Changing a minibinder against a secretin/TonB short N-terminal domain

A negatively charged glutamate projects from a target helix that runs beside an exposed strand edge. This site belongs to a Secretin/TonB short N-terminal domain-containing protein from a Deltaproteobacteria bacterium. All structures and binding outcomes here come from computation, not from experiment.

Target sequence: MLPLALLTTFLAAPPSKTVSLELVDAPITHALTLIAEVGDLQLVMGDDVKGTVTVSLVDVAWEDAFNAVLLTHGLVAVPVGELTVVKPAS

Starting minibinder, 86 residues: MQIIVRVKEKKIAERIFRELIEFLRNEIEKGRPNGLVSLREKSETTYELVQEDGSIWRLTFELIEPDPEDENGEYGEWEVVLRRVQ

The two are predicted to dock like this:
């Protein structure tokens, strides 16, 4: 039987940093950059990442905000070493 | 266009604020039709922008303190706002 202290240690993983965003017609490249700053990601994006985003999020994990913007614009993020490359999914 | 970002860490908000300033300076240099024409520092935490059509925008960076009487409120957050004000 695992001791309660050991179980608590496993359950007490550091929480992800949160962000609140209210964006109206913001350039998607800047929206992704702002969220990446919260998560300490180094982004690389090509000229083919374009468009705007309108979103209202309150106290969400930065990963969820980042992924929501990616998915709603047909983008994917690919880790390349310490970089995160954002590109269209197709 | 409107950008409002709140985070708990001042260093993250300061970096976002400085990056928005650099973005806006680059937009002014491009000279796009009906684009931004000036960026003026009003204080270390407040900038005003003027668009070609006379629109006025404000970029701010500030601490939003919790209500001291709200026992369930969060303790302090840092906010960066880019918003049209006129």
């Amino acid at each position: 039987m695992l001791p309660l202290a050991l179980l608590t240690t496993f359950l007490a993983a550091p929480p992800s940093k949160t962000v609140s965003l209210e964006l109206v017609d913001a350039p998607i490249t800047h929206a992704l950059t702002l969220i990446a700053e919260v998560g300490d990601l180094q982004l690389v994006m090509g000229d083919d990442v374009k468009g705007t985003v309108t979103v209202s999020l309150v106290d969400v994990a930065w990963e969820d905000a980042f992924n929501a913007v990616l998915l709603t614009h047909g983008l994917v993020a690919v880790p390349v070493g310490e970089l995160t490359v954002v590109k269209p999914a197709s | 266009m409107q950008i409002i970002v709140r985070v708990k860490e001042k260093k993250i908000a300061e970096r976002i604020f400085r990056e928005l300033i650099e973005f806006l300076r680059n937009e002014i240099e491009k000279g796009r039709p009906n684009g931004l024409v000036s960026l003026r520092e009003k204080s270390e935490t407040t900038y005003e922008l003027v668009q070609e059509d006379g629109s006025i925008w404000r970029l701010t960076f500030e601490l939003i303190e919790p209500d001291p009487e709200d026992e369930n409120g969060e303790y302090g957050e840092w906010e960066v706002v880019l918003r049209r004000v006129q």

The binder's first strand pairs with target residues Ser20 to Val24, while its first helix lies against the target helix carrying that glutamate, Glu37. Each design is made from, and compared with, the best so far, called the template.

What does Q2R/F23P do, when Gln2 pairs with target Val24 and the helical Phe23 rests on target His30? The design is predicted to bind worse. Arg2 adds a salt bridge to target Glu22, but Pro23 makes no lasting contact and probably distorts the helix.

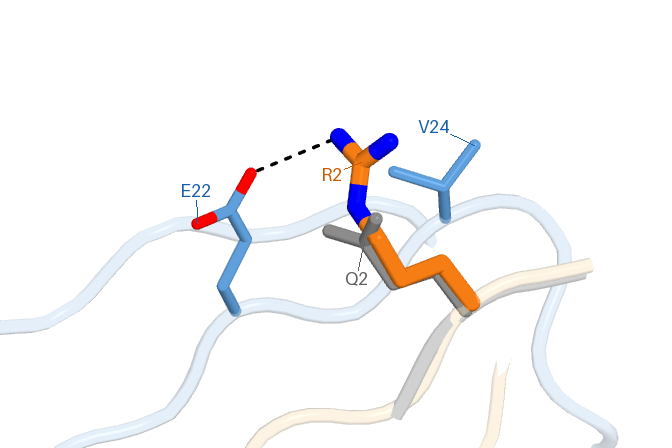
Q2R near target Glu22 and Val24, with the old side chain gray, the new one orange and target residues blue. In every panel, a dashed line is a polar contact in that particular model; the text counts only contacts that most of the models share.

How does I3L/K8R/E19D/F23H fare? Ile3 touches target Leu23 and Ala26, Lys8 grazes target Thr18 and Asp59, Glu19 adjoins target Glu37, and Phe23 meets target His30. Predicted binding is much weaker. No reliable complex emerges, so the contacts cannot identify the cause.

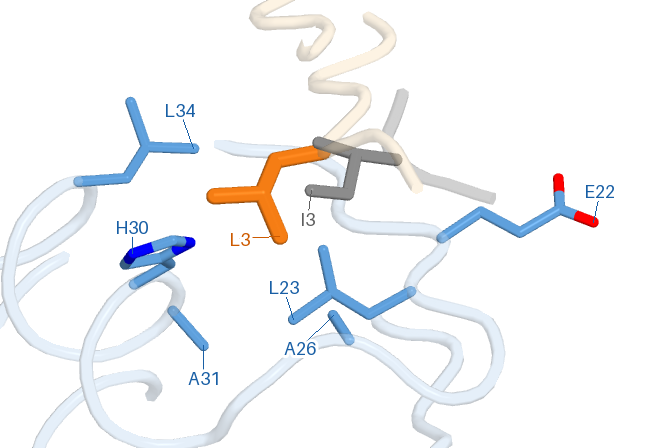
I3L among target Glu22, Leu23, Ala26, His30, Ala31 and Leu34.

What follows from I4Y/I16G, where Ile4 pairs with target Glu22 and Ile16 leans on target Glu37? The pair is predicted to be severely damaging. The binder's placement becomes uncertain, perhaps because glycine removes packing and loosens the helix.

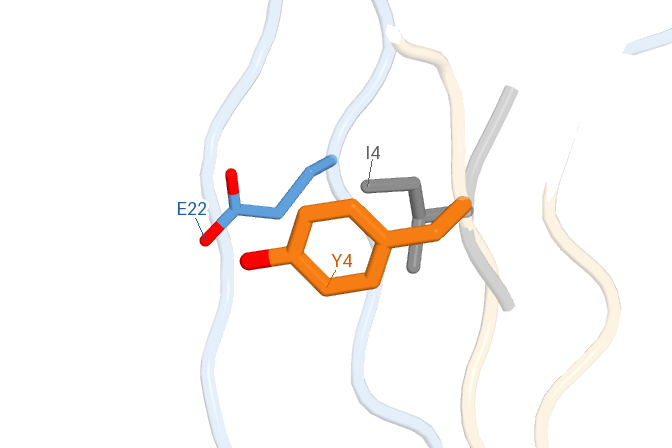
I4Y beside target Glu22, overlaid on the template's pose.

What about E19R/F61V, with Glu19 close to the like-charged target Glu37 and Phe61 making no lasting target contact? Predicted binding is greatly improved, and this becomes the template. Arg19 forms a salt bridge with Glu37 and lies against target Thr33 and Leu34, while binder Lys8 gains a bridge to target Asp59. Turning repulsion into attraction is the likely reason, though F61V may contribute.

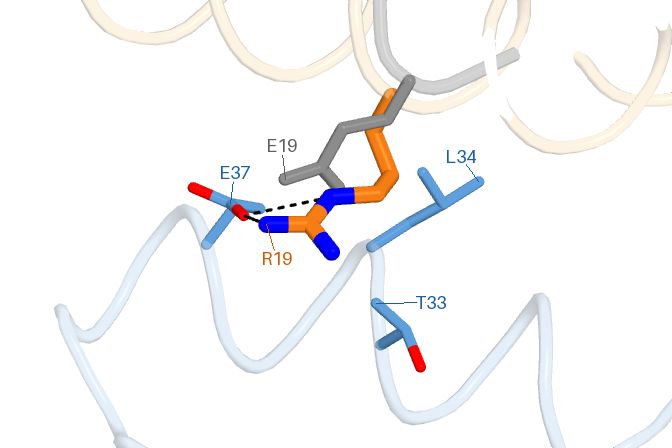
E19R with target Thr33, Leu34 and Glu37.

How does Q2L/F23L/E29K/E52S compare? Gln2 pairs with target Val24, Phe23 covers target His30, Thr33 and Leu34, and the other two have no regular target partner. The design is predicted to bind better and is the new template. Leu2 keeps the backbone pairing and may suit the nonpolar Val24, binder Leu23 retains His30 and Thr33, and binder Glu27 now reaches His30. No single change can be credited.

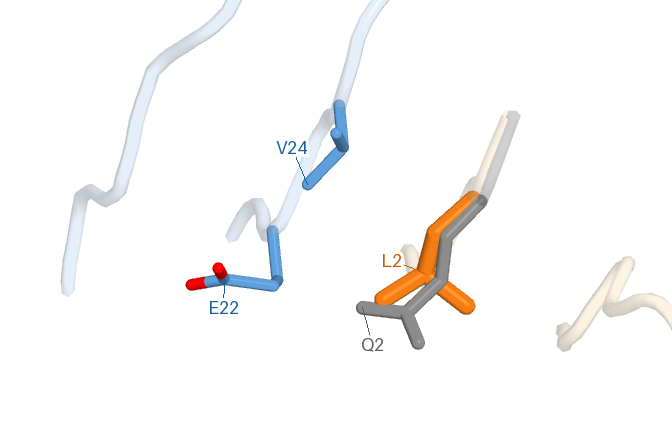
Q2L beside target Glu22 and Val24.

What happens with R19T/L20H, given that Arg19 bridges to target Glu37 and Leu20 touches target Leu34? Predicted binding is reduced. Thr19 offers Glu37 a hydrogen bond in place of the salt bridge, and His20 puts a polar ring against Leu34. Either could be the cost.

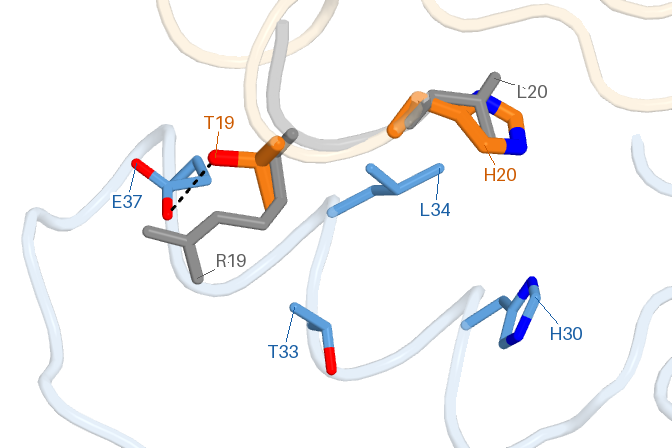
R19T and L20H with target His30, Thr33, Leu34 and Glu37.

What does I12E/I16V bring, when Ile12 sits against target Lys17 and Val38, and Ile16 only brushes the target helix? It is predicted to impair binding heavily. No dependable arrangement is found, plausibly because a charge is poorly accommodated against the nonpolar Val38.

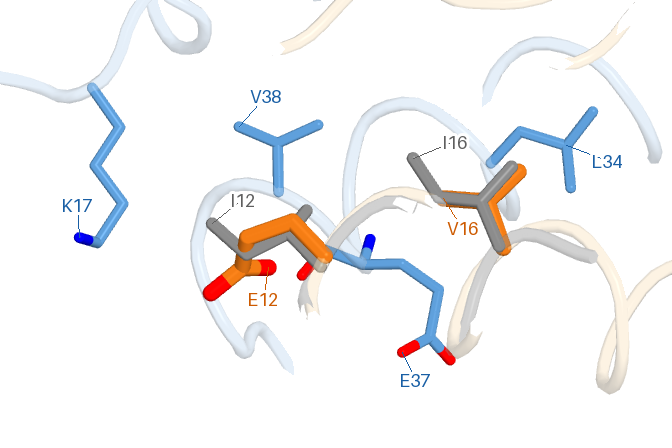
I12E and I16V near target Lys17, Leu34, Glu37 and Val38, overlaid on the template's pose.

Where does I4W/R15I lead? Ile4 pairs with target Glu22, and Arg15 holds target Glu37 by a salt bridge and a hydrogen bond to its backbone. Predicted binding is essentially unchanged, and the template stays. Trp4 keeps the pairing and Ile15 nestles against Glu37, so that bridge appears dispensable here, unless the tryptophan compensates.

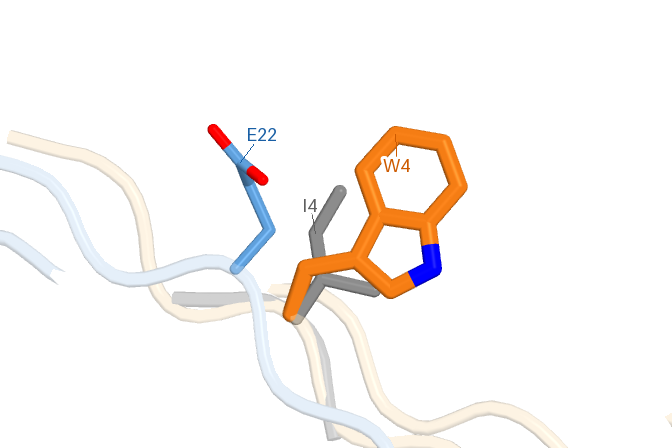
I4W beside target Glu22.

And I16V/E27D/S55A, where Ile16 skims the target helix, Glu27 touches target His30 and Ser55 has no stable target contact? The set is predicted to be tolerated, without gain, and is not kept. Val16 meets target Leu34 and Glu37, and Asp27 hydrogen-bonds to His30. This suggests that I12E drove the earlier loss with I16V.

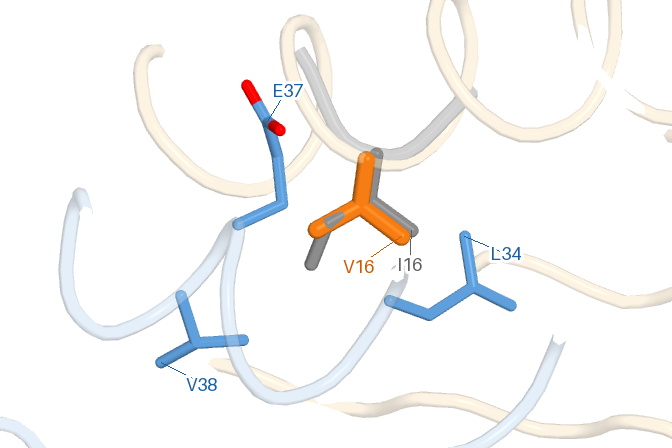
I16V with target Leu34, Glu37 and Val38.

What is the effect of L2R/R6Q/R15Y, with Leu2 paired to target Val24, Arg6 to target Ser20 and Arg15 to target Glu37? The design is predicted to bind far worse. Its position is unresolved, and with both strand and helix altered, the cause is unclear.

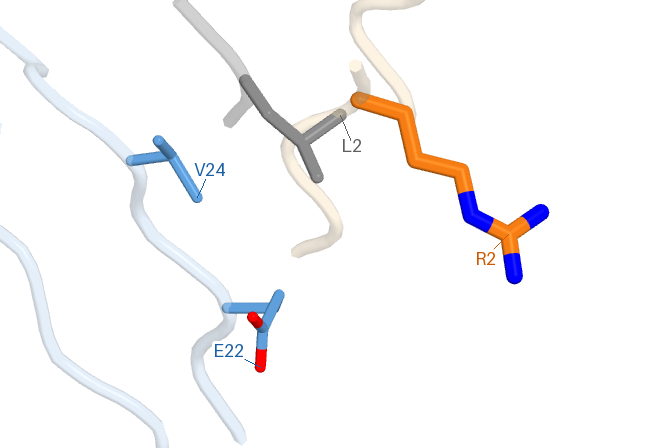
L2R near target Glu22 and Val24, overlaid on the template's pose.

How does K11R/I16V/E71P turn out? Ile16 lightly touches target Leu34, Glu37 and Val38, while Lys11 and Glu71 lack lasting target contacts. Predicted binding is stronger, so this becomes the template. Val16 rests on Glu37, binder Val7 reaches Val38 and binder Leu23 reaches Leu34, but Arg11 sits near the like-charged target Lys17. Similar packing appeared with I16V before without a gain, so the contacts do not explain the result. Pro71 might stiffen its loop.

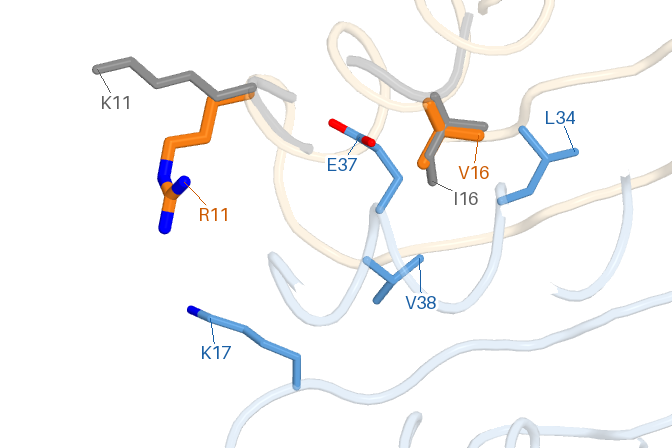
I16V and K11R with target Lys17, Leu34, Glu37 and Val38.

What comes of E9L/R15D, when Glu9 forms a salt bridge with target Lys17 and Arg15 another with target Glu37? Predicted binding is sharply reduced. No trustworthy complex results. Both bridges are removed, and Asp15 would probably repel Glu37.

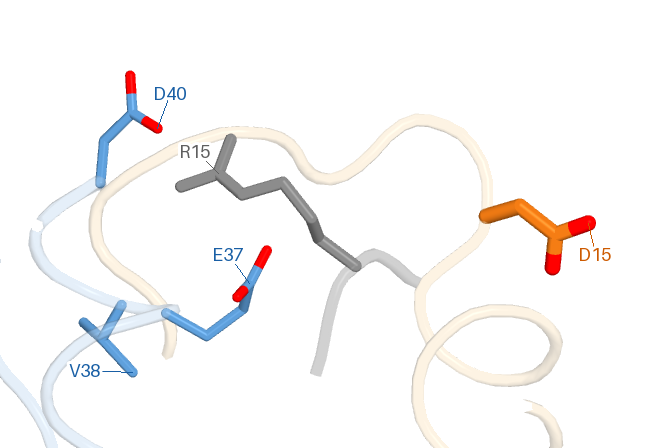
R15D near target Glu37, Val38 and Asp40, overlaid on the template's pose.

What do the three rings of M1F/L2F/L20F do? Met1 lies on target Ala26 and Pro27, Leu2 on target Val24 and Leu20 on target Leu34. They are predicted to impair binding. Phe1 and Phe2 also reach target Asp25 and Glu22 respectively, and Phe20 keeps Leu34, but binder Glu9 loses target Lys17. The extra bulk may shift the binder.

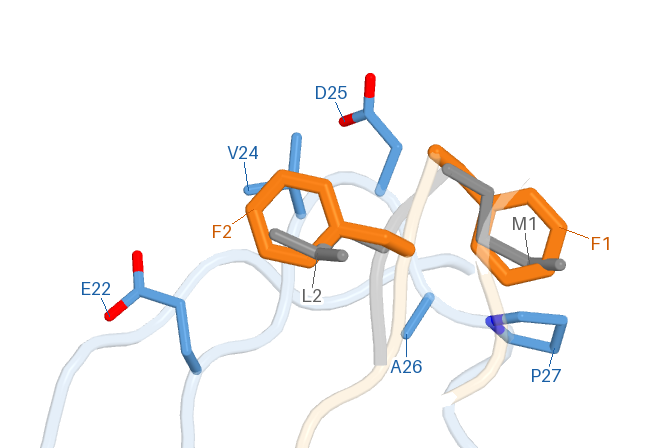
M1F and L2F with target Glu22, Val24, Asp25, Ala26 and Pro27.

How about M1E/R6Q/K8P/R15K? Met1 covers target Ala26 and Pro27, Arg6 pairs with target Ser20, and Lys8 and Arg15 bridge to target Asp59 and Glu37. The combination is predicted to be very damaging. The binder cannot be placed with confidence. Losing the Lys8 bridge and putting an acid near target Asp25 are both plausible causes.

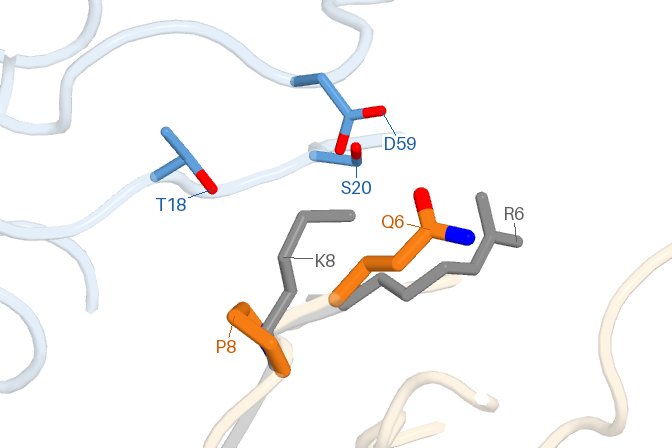
R6Q and K8P near target Thr18, Ser20 and Asp59, overlaid on the template's pose.

What does R15E/R19Q/E27D do, with both arginines bridging to target Glu37 and Glu27 against target His30? Predicted binding is far weaker. No convincing arrangement remains. Since E27D appeared in a tolerated design, the likelier cause is that Glu37 loses both positive partners and gains a negative neighbor.

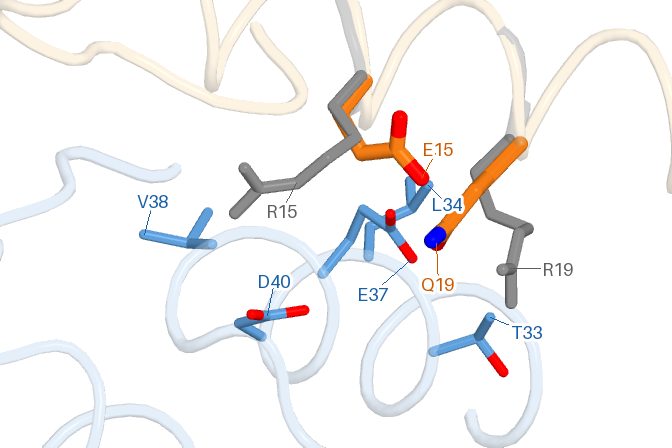
R19Q and R15E near target Thr33, Leu34, Glu37, Val38 and Asp40, overlaid on the template's pose.

How does M1D/K8Q fare, when Met1 touches target Ala26 and Pro27, and Lys8 bridges to target Asp59? It is predicted to bind much worse. Asp1 trades its packing for likely repulsion from target Asp25, Gln8 merely grazes target Thr18, and binder Glu9 loses target Lys17. Both ends of the strand seem to lose their hold.

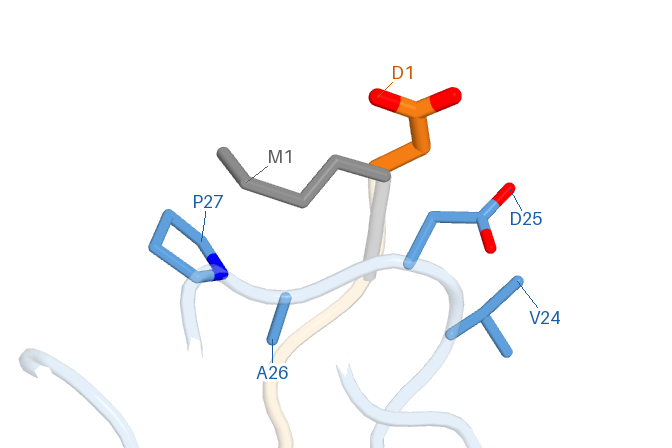
M1D with target Val24, Asp25, Ala26 and Pro27.

What follows from M1E/R6K/V7L/E27S? On the target, Met1 meets Ala26 and Pro27, Arg6 meets Ser20, Val7 meets Val19 and Val38, and Glu27 meets His30. Predicted binding is greatly reduced. The complex is too uncertain to interpret, though an acid at position 1 is again suspect and Leu7 may crowd the valines.

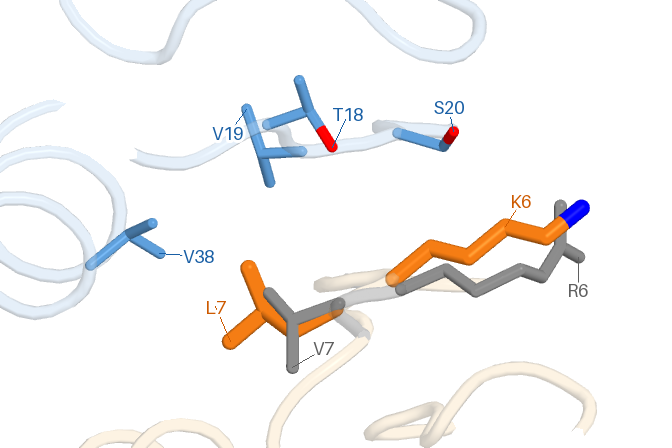
R6K and V7L near target Thr18, Val19, Ser20 and Val38, overlaid on the template's pose.

What does M1W/I12Y do, with Met1 on target Ala26 and Pro27, and Ile12 on target Lys17 and Val38? The design is predicted to bind worse. Trp1 keeps only Pro27. Tyr12 hydrogen-bonds to Lys17 and binder Arg15 gains a bridge to target Asp40, but binder Glu9 loses Lys17 and binder Val7 loses Val38. The large rings probably disturb the fit.

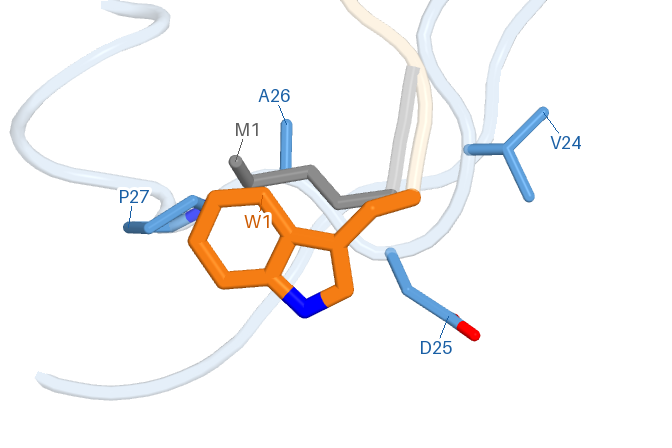
M1W with target Val24, Asp25, Ala26 and Pro27.

The best design overall carries Q2L/K11R/I16V/E19R/F23L/E29K/E52S/F61V/E71P. It is predicted to bind far better than the start, with a confidently modelled interface.

Final sequence: MLIIVRVKEKRIAERVFRRLIELLRNEIKKGRPNGLVSLREKSETTYELVQSDGSIWRLTVELIEPDPEDPNGEYGEWEVVLRRVQ

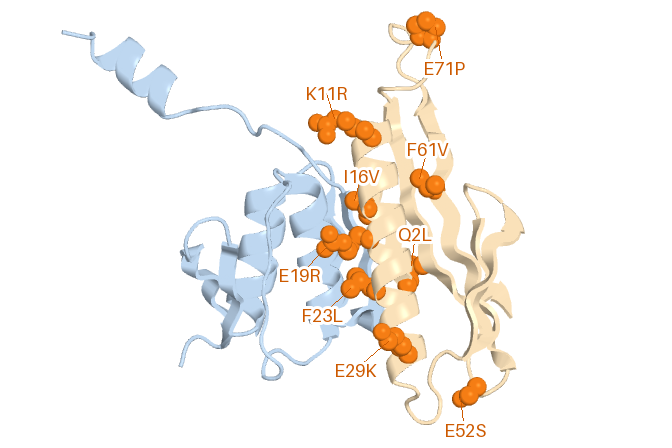
The final complex, with the target pale blue, the binder pale orange and side chains that differ from the start as orange spheres.

The predictions favor a binder whose strand pairs through positions 2, 4 and 6 with target Val24, Glu22 and Ser20, and whose helix presents positive charge to target Glu37. Arginine at 19 is the best-supported choice, while arginine at 15 appears helpful but replaceable. Binder Lys8 and Glu9 complement target Asp59 and Lys17. Aliphatic side chains of moderate size at binder positions 1, 3, 5, 7, 12, 16, 20 and 23 cover the target's nonpolar surface, including Val19, Leu21, Leu23, Ala26, Pro27, Leu34 and Val38.

The predictions disfavor acids at binder positions 1, 12, 15 and 19, bulky rings at 1, 12 and 20, and glycine or proline within the contacting helix. Because every design combines changes, these preferences are inferences rather than isolated effects.